# Substitutions in a minibinder against anthranilate 1,2-dioxygenase

The target is bacterial anthranilate 1,2-dioxygenase, possibly a single domain of it.

Target sequence: MDKQQLRYEVEELIHAYVQCIDDDDLEQWPEFFTEKCDYKVIPRENADQNLPVAVMFCDSKGMLRDRIVALRNANIYAAHFYRHLVSNIRVLGEQGGVITVQSNYLVLQTLLDGETKVYNAGKYVDEIVREDGELKFKKKHCIFDTYRIQTLMVTPI

Starting binder sequence: SEVRRALEEAVRQARRFFEVARRSSESYIEALLQDILNLARYFQQERRRHPDRPGFEEAEDLLEELVRIAEEALREYERLRRRR

The two are predicted to dock like this:
């Protein structure tokens, strides 16, 4: 594969992914993943120390779908808006059909009263595969640097 | 304190998630129960990892409540997984 074309496709996948979340098109969020997958939102200290506790964890497309159904049925706080800024997207390599990618993310949260604050900031550690001609996440670890106590996240990062 | 406010929200959300989970038989309730478990484990780890962080002592009642809800959620989660 042309390295420039691969970089373009990887960047388009990541941009589409975060736009899907920010547009509240969450029913499409699981479709960015392979059927068996590894999605986690992890404090950086846990990732650095290989500790098992994640804030959010799914190992299948079915679990991803169930999280969105749960959000739509249980969440009373429908007032938050999210905006991802993604930068420093780096394709680190491809081995055995698995493309390794890292990028930086910043998630802003805007409340109904108009206050915008930094909700979460960190690094995506991604493993991407081609499935039926399309790139999909096999693994996405959202490793966050936020120093303060993290509140419950119901919307995917 | 920041810790107390976060735990107040966590307890409130854990209670709501558990109430929804008890009233439904749909597959998504496993996600709600898992969220409760993960939330309790996160705060317990933060307590252990940062023993000097202000606010945990004043919020011990809330952490205990979150753990109690998580214990109930764990029992329900295990029952659901056994039913196949």
């Amino acid at each position: 594969m042309d390295k420039q074309q691969l970089r373009y496709e990887v960047e388009e996948l990541i941009h589409a992914y975060v736009q899907c979340i920010d547009d509240d098109d969450l029913e499409q969020w699981p479709e960015f993943f392979t059927e068996k997958c590894d999605y986690k939102v992890i404090p950086r200290e846990n990732a650095d120390q290989n500790l098992p506790v994640a804030v959010m964890f799914c190992d299948s497309k079915g679990m991803l779908r169930d999280r969105i159904v749960a959000l739509r049925n249980a969440n009373i706080y429908a007032a938050h808006f999210y905006r991802h800024l993604v930068s420093n997207i780096r394709v680190l390599g491809e081995q055995g059909g698995v493309i390794t990618v890292q990028s930086n993310y910043l998630v802003l949260q805007t409340l109904l009263d108009g206050e915008t604050k930094v909700y979460n900031a960190g690094k995506y550690v991604d493993e991407i595969v081609r499935e039926d001609g399309e790139l999909k996440f096999k693994k996405k670890h959202c490793i966050f640097d936020t120093y303060r106590i993290q509140t419950l996240m119901v919307t995917p990062i | 304190s920041e810790v107390r406010r976060a735990l107040e929200e966590a307890v409130r959300q854990a209670r709501r998630f558990f109430e929804v989970a008890r009233r439904s038989s749909e597959s998504y309730i496993e996600a709600l129960l898992q969220d409760i478990l993960n939330l309790a484990r996160y705060f317990q780890q933060e307590r252990r990892r940062h023993p000097d962080r202000p606010g945990f002592e004043e919020a011990e009642d809330l952490l205990e409540e979150l753990v109690r809800i998580a214990e109930e959620a764990l029992r329900e989660y295990e029952r659901l997984r056994r039913r196949r």

All structures here are computational predictions, and each outcome comes from assessing the modelled interface, not from measurement.

## Design 1: Glu2→Arg, Arg12→Glu, Ala31→Met, Arg49→Gly

In the starting binder, Glu2 forms a salt bridge with target Arg148 and a hydrogen bond to the Ile149 backbone. Binder Arg49 pairs with target Glu45 and hydrogen-bonds to Asn46, while Arg12 and Ala31 only graze the target.

The design underperforms the start in silico, and the model cannot place it reliably. Removing the partners of target Arg148 and Glu45 is a plausible cause, though no substitution is isolated. The start remains the working design.

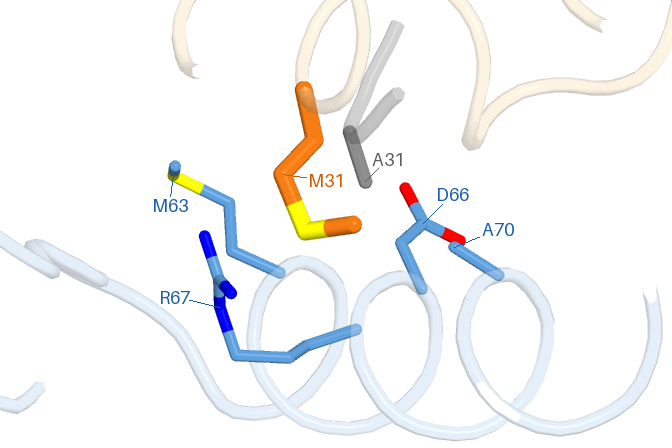
Binder Ala31→Met, with the old side chain gray, the new one orange, and target Met63, Asp66, Arg67 and Ala70 blue. Only one of the repeated predictions is pictured each time, with dashes for its possible hydrogen bonds; the text goes by what most predictions agree on, which may be fewer bonds.

## Design 2: Ser27→Lys, Tyr42→Gln, Glu46→Trp, Phe56→Lys

Binder Ser27 hydrogen-bonds to target Asp66. Binder Tyr42 rests against target Pro43, Val55 and Gln150, also bonding to the Gln150 backbone. The binder's Glu46 and Phe56 both touch target Ile149.

This combination scores far below the working design and is dropped. No dependable binding pose emerges. Exchanging aromatic rings for polar or charged groups may strip away nonpolar packing, but the individual effects cannot be separated.

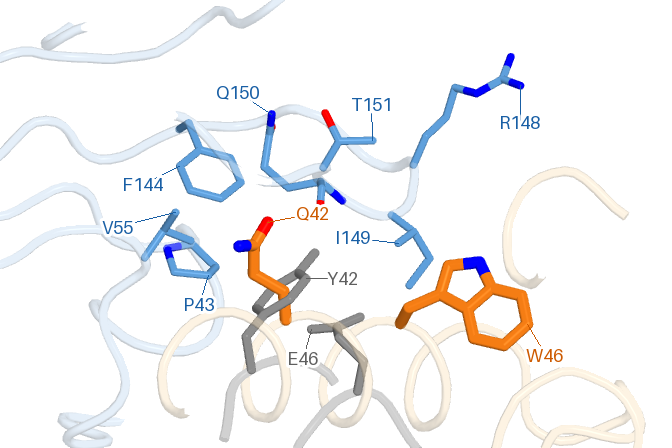
Binder Tyr42→Gln and Glu46→Trp, overlaid on the earlier design's pose, with target Pro43, Val55, Phe144, Arg148, Ile149, Gln150 and Thr151.

## Design 3: Glu2→Arg, Arg12→Glu, Tyr28→Arg, Arg49→Gly

The substitutions at binder positions 2, 12 and 49 recur, altering the partners of target Arg148 and Glu45. Binder Tyr28 lies across target Asp66, Val69, Ala70 and Asn73.

By the model, this design is far less likely to bind, and the working design stands. Its placement is uncertain. The drop is larger than in Design 1, which suggests that Tyr28→Arg is harder to accommodate than Ala31→Met.

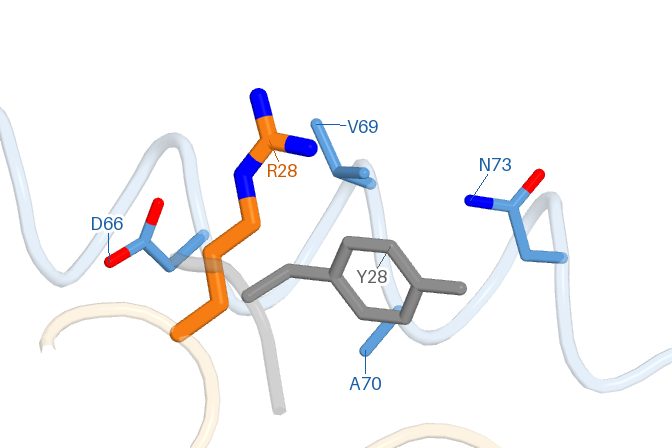
Binder Tyr28→Arg with target Asp66, Val69, Ala70 and Asn73.

## Design 4: Phe43→Tyr

Phe43, in the binder's second helix, leans on target Ile149. The substitution adds a hydroxyl to its ring.

The modelled interface improves, and Tyr43 enters the working design. It hydrogen-bonds to the backbone of target Ile149. Binder Glu9 now meets target Thr151 and binder Gln13 bonds to the target's Leu152 backbone, while binder Glu46 leaves Ile149. Beside this target loop, a hydroxyl-bearing side chain probably fits better than a wholly nonpolar one.

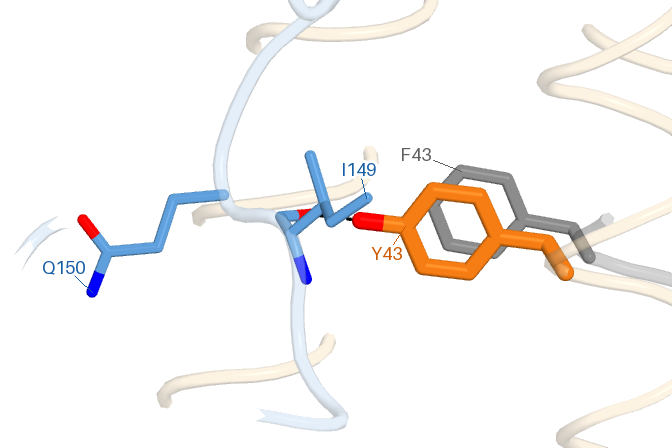
Binder Phe43→Tyr with target Ile149 and Gln150.

## Design 5: Tyr43→Ser

Binder Tyr43, bonded to the target's Ile149 backbone, gives way to a much shorter side chain that also carries a hydroxyl.

The design scores about level with the working design, so Tyr43 stays. Serine hardly reaches target Ile149, but binder Leu7 and Glu46 now contact that residue, and binder Leu39 meets target Thr151. This repacking may offset the loss of the ring and its hydrogen bond.

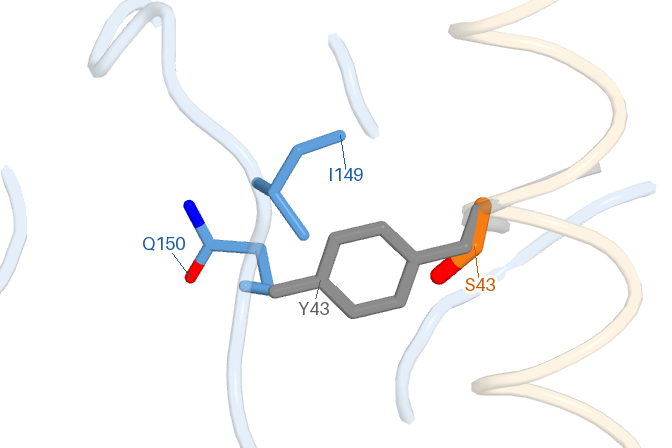
Binder Tyr43→Ser with target Ile149 and Gln150.

## Design 6: Phe17→Arg, Ala31→Val, Leu32→Met, Arg49→Phe

Phe17, in the binder's first helix, contacts target Ala74, Ile76 and Leu152. Along its second helix, Ala31 touches target Arg67, Leu32 touches target Ala70, and Arg49 makes polar contacts with target Glu45 and Asn46.

The set outperforms the working design in silico, and all four substitutions are carried forward. Arg17 hydrogen-bonds to target Asn75 and still touches Leu152. Val31 covers target Met63, Asp66 and Arg67, and Met32 spans target Ala70 and Ala74. Phe49 gives up the salt bridge to lie against target Glu45 and Leu51. Broader nonpolar packing may explain the gain, though no single substitution can be credited.

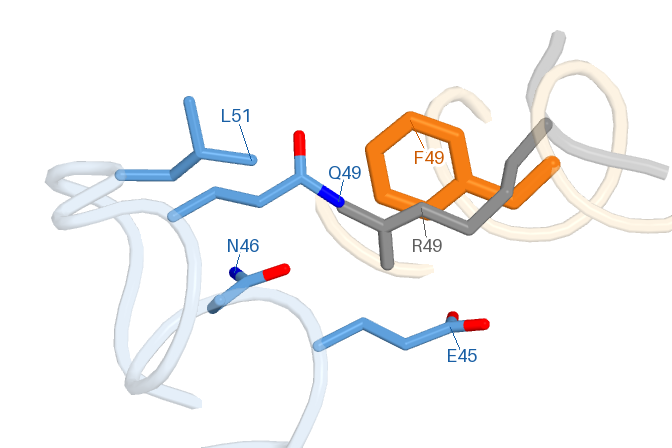
Binder Arg49→Phe with target Glu45, Asn46, Gln49 and Leu51.

## Design 7: Gln45→Ile

Binder Gln45, on the second helix, hydrogen-bonds to target Asn46.

With isoleucine there, the modelled interface deteriorates, and Gln45 is kept. Ile45 sits against target Val53, and binder Asn38 picks up target Ala54. The added packing apparently does not repay the lost hydrogen bond, which a hydrocarbon side chain cannot make.

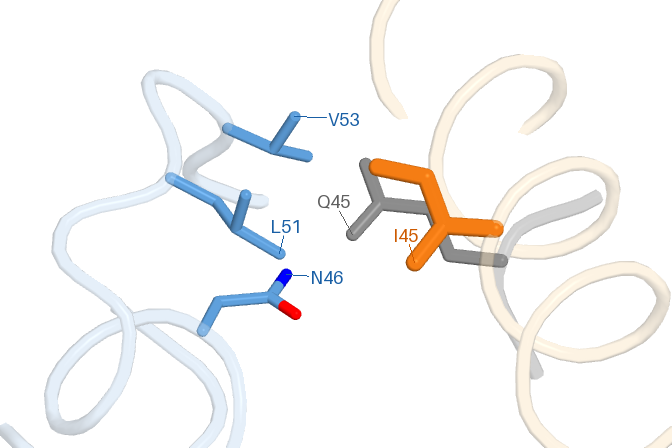
Binder Gln45→Ile with target Asn46, Leu51 and Val53.

## Design 8: Glu2→Trp, Tyr28→Met, Asp35→Tyr, Gln45→Thr

Binder Glu2 and Asp35 form salt bridges with target Arg148 and Arg67, respectively. Binder Tyr28 covers target Asp66, Val69 and Ala70, and binder Gln45 bonds to target Asn46.

The design scores far below the working design and is set aside. The prediction settles on no trustworthy arrangement of the chains. Leaving both target arginines without their acidic partners may contribute, as may losing the Tyr28 ring.

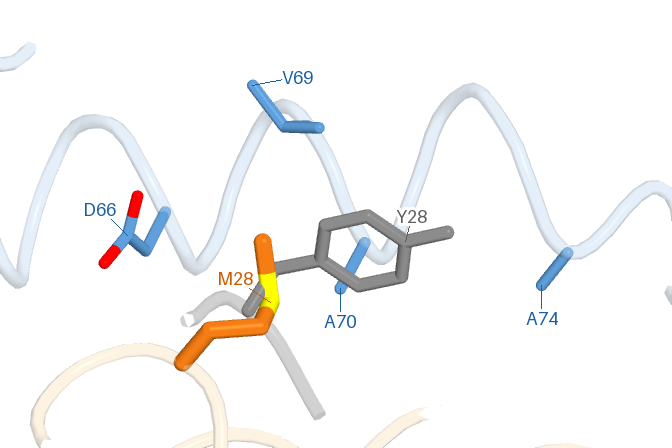
Binder Tyr28→Met with target Asp66, Val69, Ala70 and Ala74.

## Design 9: Gln13→Trp

Gln13, in the binder's first helix, hydrogen-bonds to the backbone of target Ile76 and touches Leu152.

Tryptophan makes the design less likely to bind, by the model, and is not adopted. It contacts target Leu152 and Val154, but the backbone bond disappears. Glutamine's flexible amide seems to be worth more here than additional nonpolar surface.

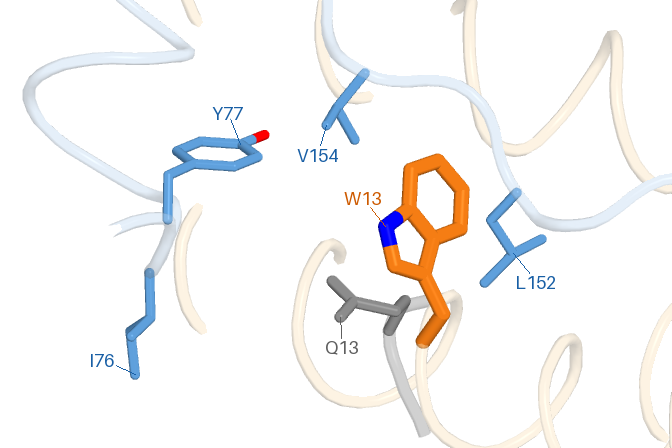
Binder Gln13→Trp with target Ile76, Tyr77, Leu152 and Val154.

## Design 10: Arg16→Tyr

Binder Arg16, a helical turn beyond Gln13, lies against target Ile76 and has no salt bridge to the target.

The design scores above the working design and replaces it. Tyr16 nestles against target Ala74 and Ile76 and hydrogen-bonds to the Ala74 backbone. Tyrosine probably suits this uncharged patch because its ring covers nonpolar side chains while its hydroxyl engages the main chain.

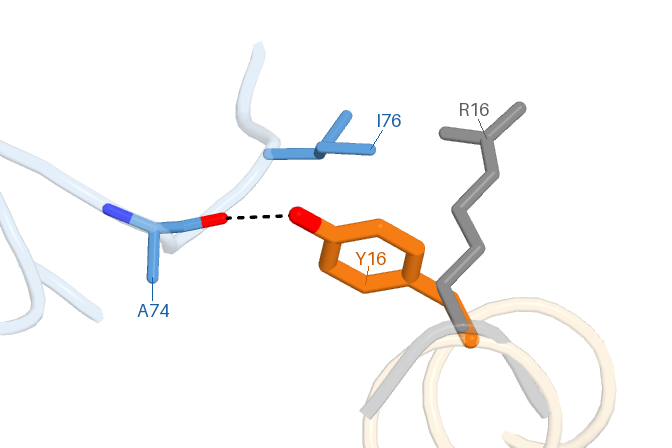
Binder Arg16→Tyr with target Ala74 and Ile76.

## Design 11: Glu46→Gln

Binder Glu46, on the second helix, holds its negative charge close to that of target Glu45. Glutamine is similar in shape but neutral.

The modelled interface neither improves nor deteriorates appreciably, and Glu46 remains. Gln46 hydrogen-bonds to target Glu45, and binder Asn38 gains contact with target Val55. These favorable-looking contacts do not explain the flat result; perhaps the original repulsion costs little.

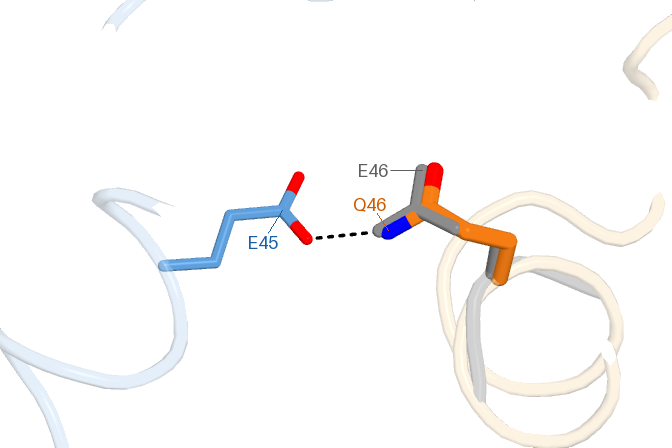
Binder Glu46→Gln with target Glu45.

## Design 12: Tyr42→Ile

From the binder's second helix, Tyr42 contacts target Pro43, Val55, Ile149 and Gln150 and hydrogen-bonds to the Gln150 backbone.

In silico, the design performs about as well as the working design, which keeps Tyr42. Ile42 touches target Val53 and Gln150. Binder Ala6 and Leu39 reach target Ile149 and Gln150, respectively, and binder Asn38 bonds to the target's Ala54 backbone. Meanwhile, binder Arg53 loses its bond to target Tyr147, and binder Phe56 leaves Ile149. A bulky aliphatic group seems able to support a different but comparable fit.

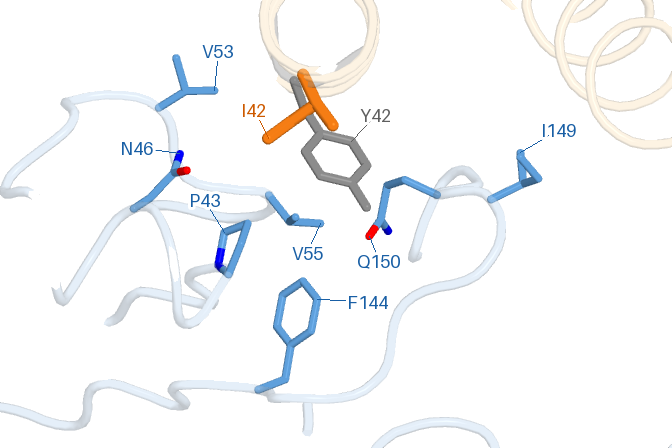
Binder Tyr42→Ile with target Pro43, Asn46, Val53, Val55, Phe144, Ile149 and Gln150.

## Design 13: Tyr42→Ser

The same binder tyrosine, set among target Pro43, Val55, Ile149 and Gln150, becomes serine.

The modelled interface deteriorates sharply, so Tyr42 is retained. Ser42 only skims target Val53, Val55 and Gln150. Farther off, binder Gln13 loses its bond to target Ile76, and binder Val31 parts from target Met63. Since isoleucine is tolerated, this position probably depends more on nonpolar bulk than on a hydroxyl.

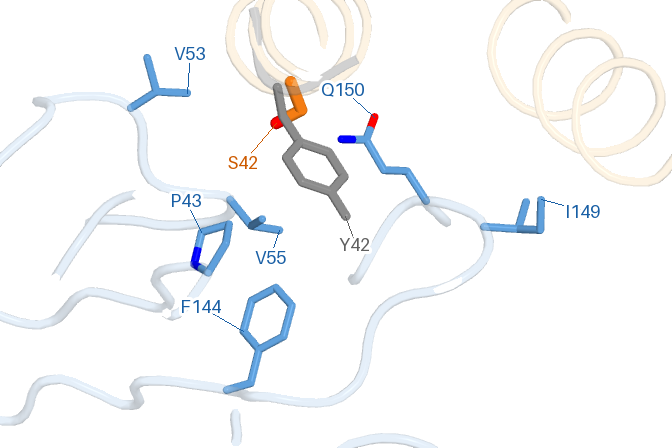
Binder Tyr42→Ser with target Pro43, Val53, Val55, Phe144, Ile149 and Gln150.

## Design 14: Tyr28→Arg

Binder Tyr28, near the start of the second helix, now covers target Asp66, Val69, Ala70 and Ala74. Here it is the only residue changed.

The design underperforms by a wide margin in silico and is discarded. Arg28 still touches target Asp66 and Val69, but forms no salt bridge and leaves both alanines. Binder Tyr16 also loses its bond to the target's Ala74 backbone. This mostly nonpolar helical surface likely prefers a flat ring to a flexible, charged chain.

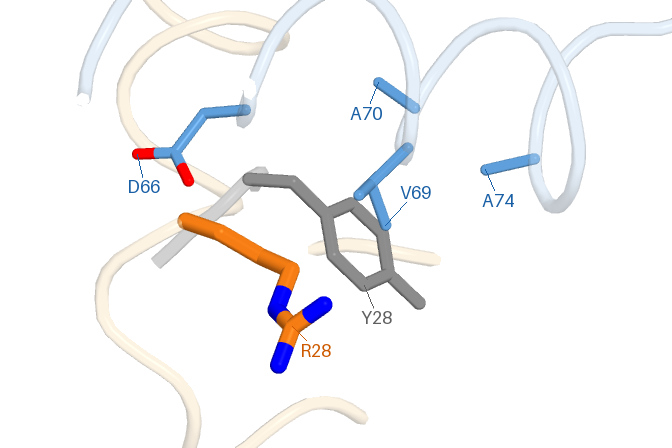
Binder Tyr28→Arg with target Asp66, Val69, Ala70 and Ala74.

## Design 15: Glu2→Arg, Gln13→Asp, Tyr28→Arg, Leu39→Met

Binder Glu2 pairs with target Arg148, and binder Tyr28 covers the patch around target Ala70. The binder's Gln13 and Leu39 both touch target Leu152, with Gln13 also bonding to target Ile76.

The model rates this design far less likely to bind, and the working design is unchanged. Arg2 and Arg28 make no consistent contact with the target, while Asp13 and Met39 merely brush target Ile76 and Leu152, respectively. The binder shifts: its Tyr42 and Tyr43 lose their bonds to target Gln150, and its Asn38 bonds to the target's Val55 backbone. Tyr28→Arg is costly even alone, and repulsion between Arg2 and target Arg148 may add to the damage.

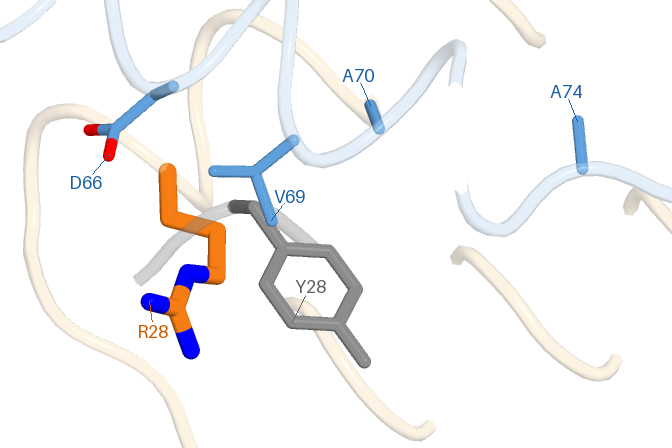
Binder Tyr28→Arg shown with target Asp66, Val69, Ala70 and Ala74.

## Design 16: Phe56→Tyr

Phe56, in the binder's third helix, rests on target Ile149.

With the added hydroxyl, the design scores far below the working design, and Phe56 stays. Tyr56 scarcely meets Ile149. Binder Gln13 and Arg53 lose their bonds to the target backbone, and binder Val31 leaves target Met63, although binder Gln34 and Gln45 gain target Phe57 and Val53, respectively. The hydroxyl may fit poorly in a snug nonpolar site and displace the helices, but the local contact alone does not explain so large a drop.

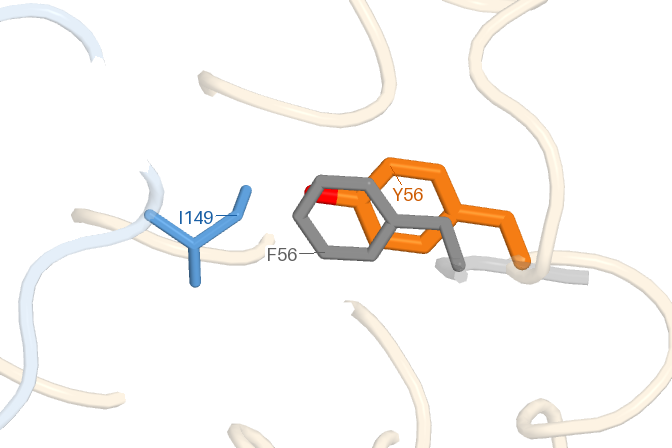
Binder Phe56→Tyr with target Ile149.

## Design 17: Gln13→Glu, Asp35→Tyr, Asn38→Met, Tyr43→Thr

Binder Gln13 and Tyr43 hydrogen-bond to the target backbone at Ile76 and Gln150, respectively. Binder Asp35 pairs with target Arg67, and binder Asn38 lightly touches target Val53, Ala54, Val55 and Phe57.

The design heavily underperforms in silico and is not carried forward. Its position on the target is too uncertain to assign contacts. Disrupting the salt bridge and backbone bonds together is a reasonable explanation, though each substitution's share is unknown.

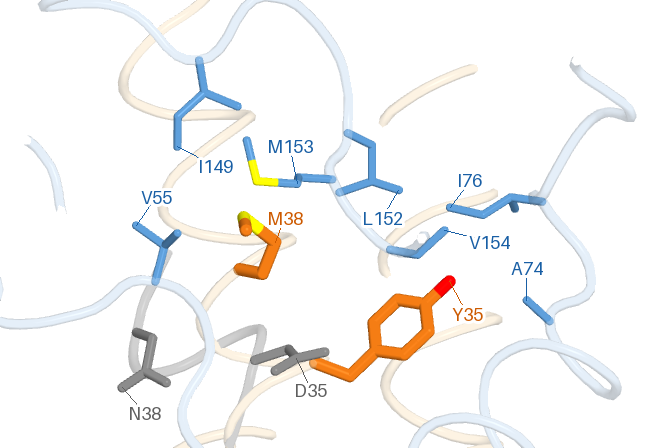
Binder Asp35→Tyr and Asn38→Met with target Val55, Ala74, Ile76, Ile149, Leu152, Met153 and Val154.

## The resulting design

The best overall is Design 10, which carries Arg16→Tyr, Phe17→Arg, Ala31→Val, Leu32→Met, Phe43→Tyr and Arg49→Phe. It scores far above the start, and its interface is predicted with confidence.

Final binder sequence: SEVRRALEEAVRQARYRFEVARRSSESYIEVMLQDILNLARYYQQERRFHPDRPGFEEAEDLLEELVRIAEEALREYERLRRRR

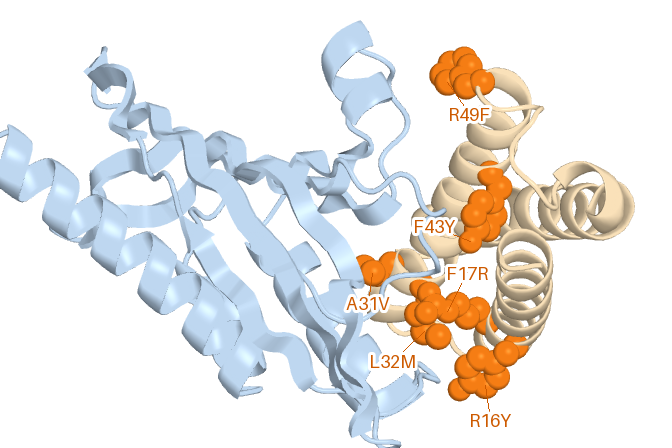
The whole final complex, with the target pale blue, the binder pale orange, and side chains that differ from the start as orange spheres.

## What the predictions favor against this target

The predictions favor substantial uncharged side chains at binder positions 16, 28, 42 and 56. Tyrosines at 16 and 28 cover the target surface formed by Val69, Ala70, Ala74 and Ile76. Position 42 needs bulk beside target Gln150, from either tyrosine or isoleucine, and position 56 prefers phenylalanine against target Ile149. Binder Arg17, Val31, Met32 and Phe49 are supported only as a group.

Around this packing, the model prefers glutamine at binder positions 13 and 45, bonding to the target's Ile76 backbone and Asn46. Binder position 43 accepts tyrosine or serine, and 46 accepts glutamate or glutamine. Acids at binder positions 2 and 35, facing target Arg148 and Arg67, appear worth keeping, although they are changed only in combinations.

The predictions argue against arginine at binder position 28, serine at 42 and tyrosine at 56, and against trading the hydrogen bonds at 13 and 45 for nonpolar bulk.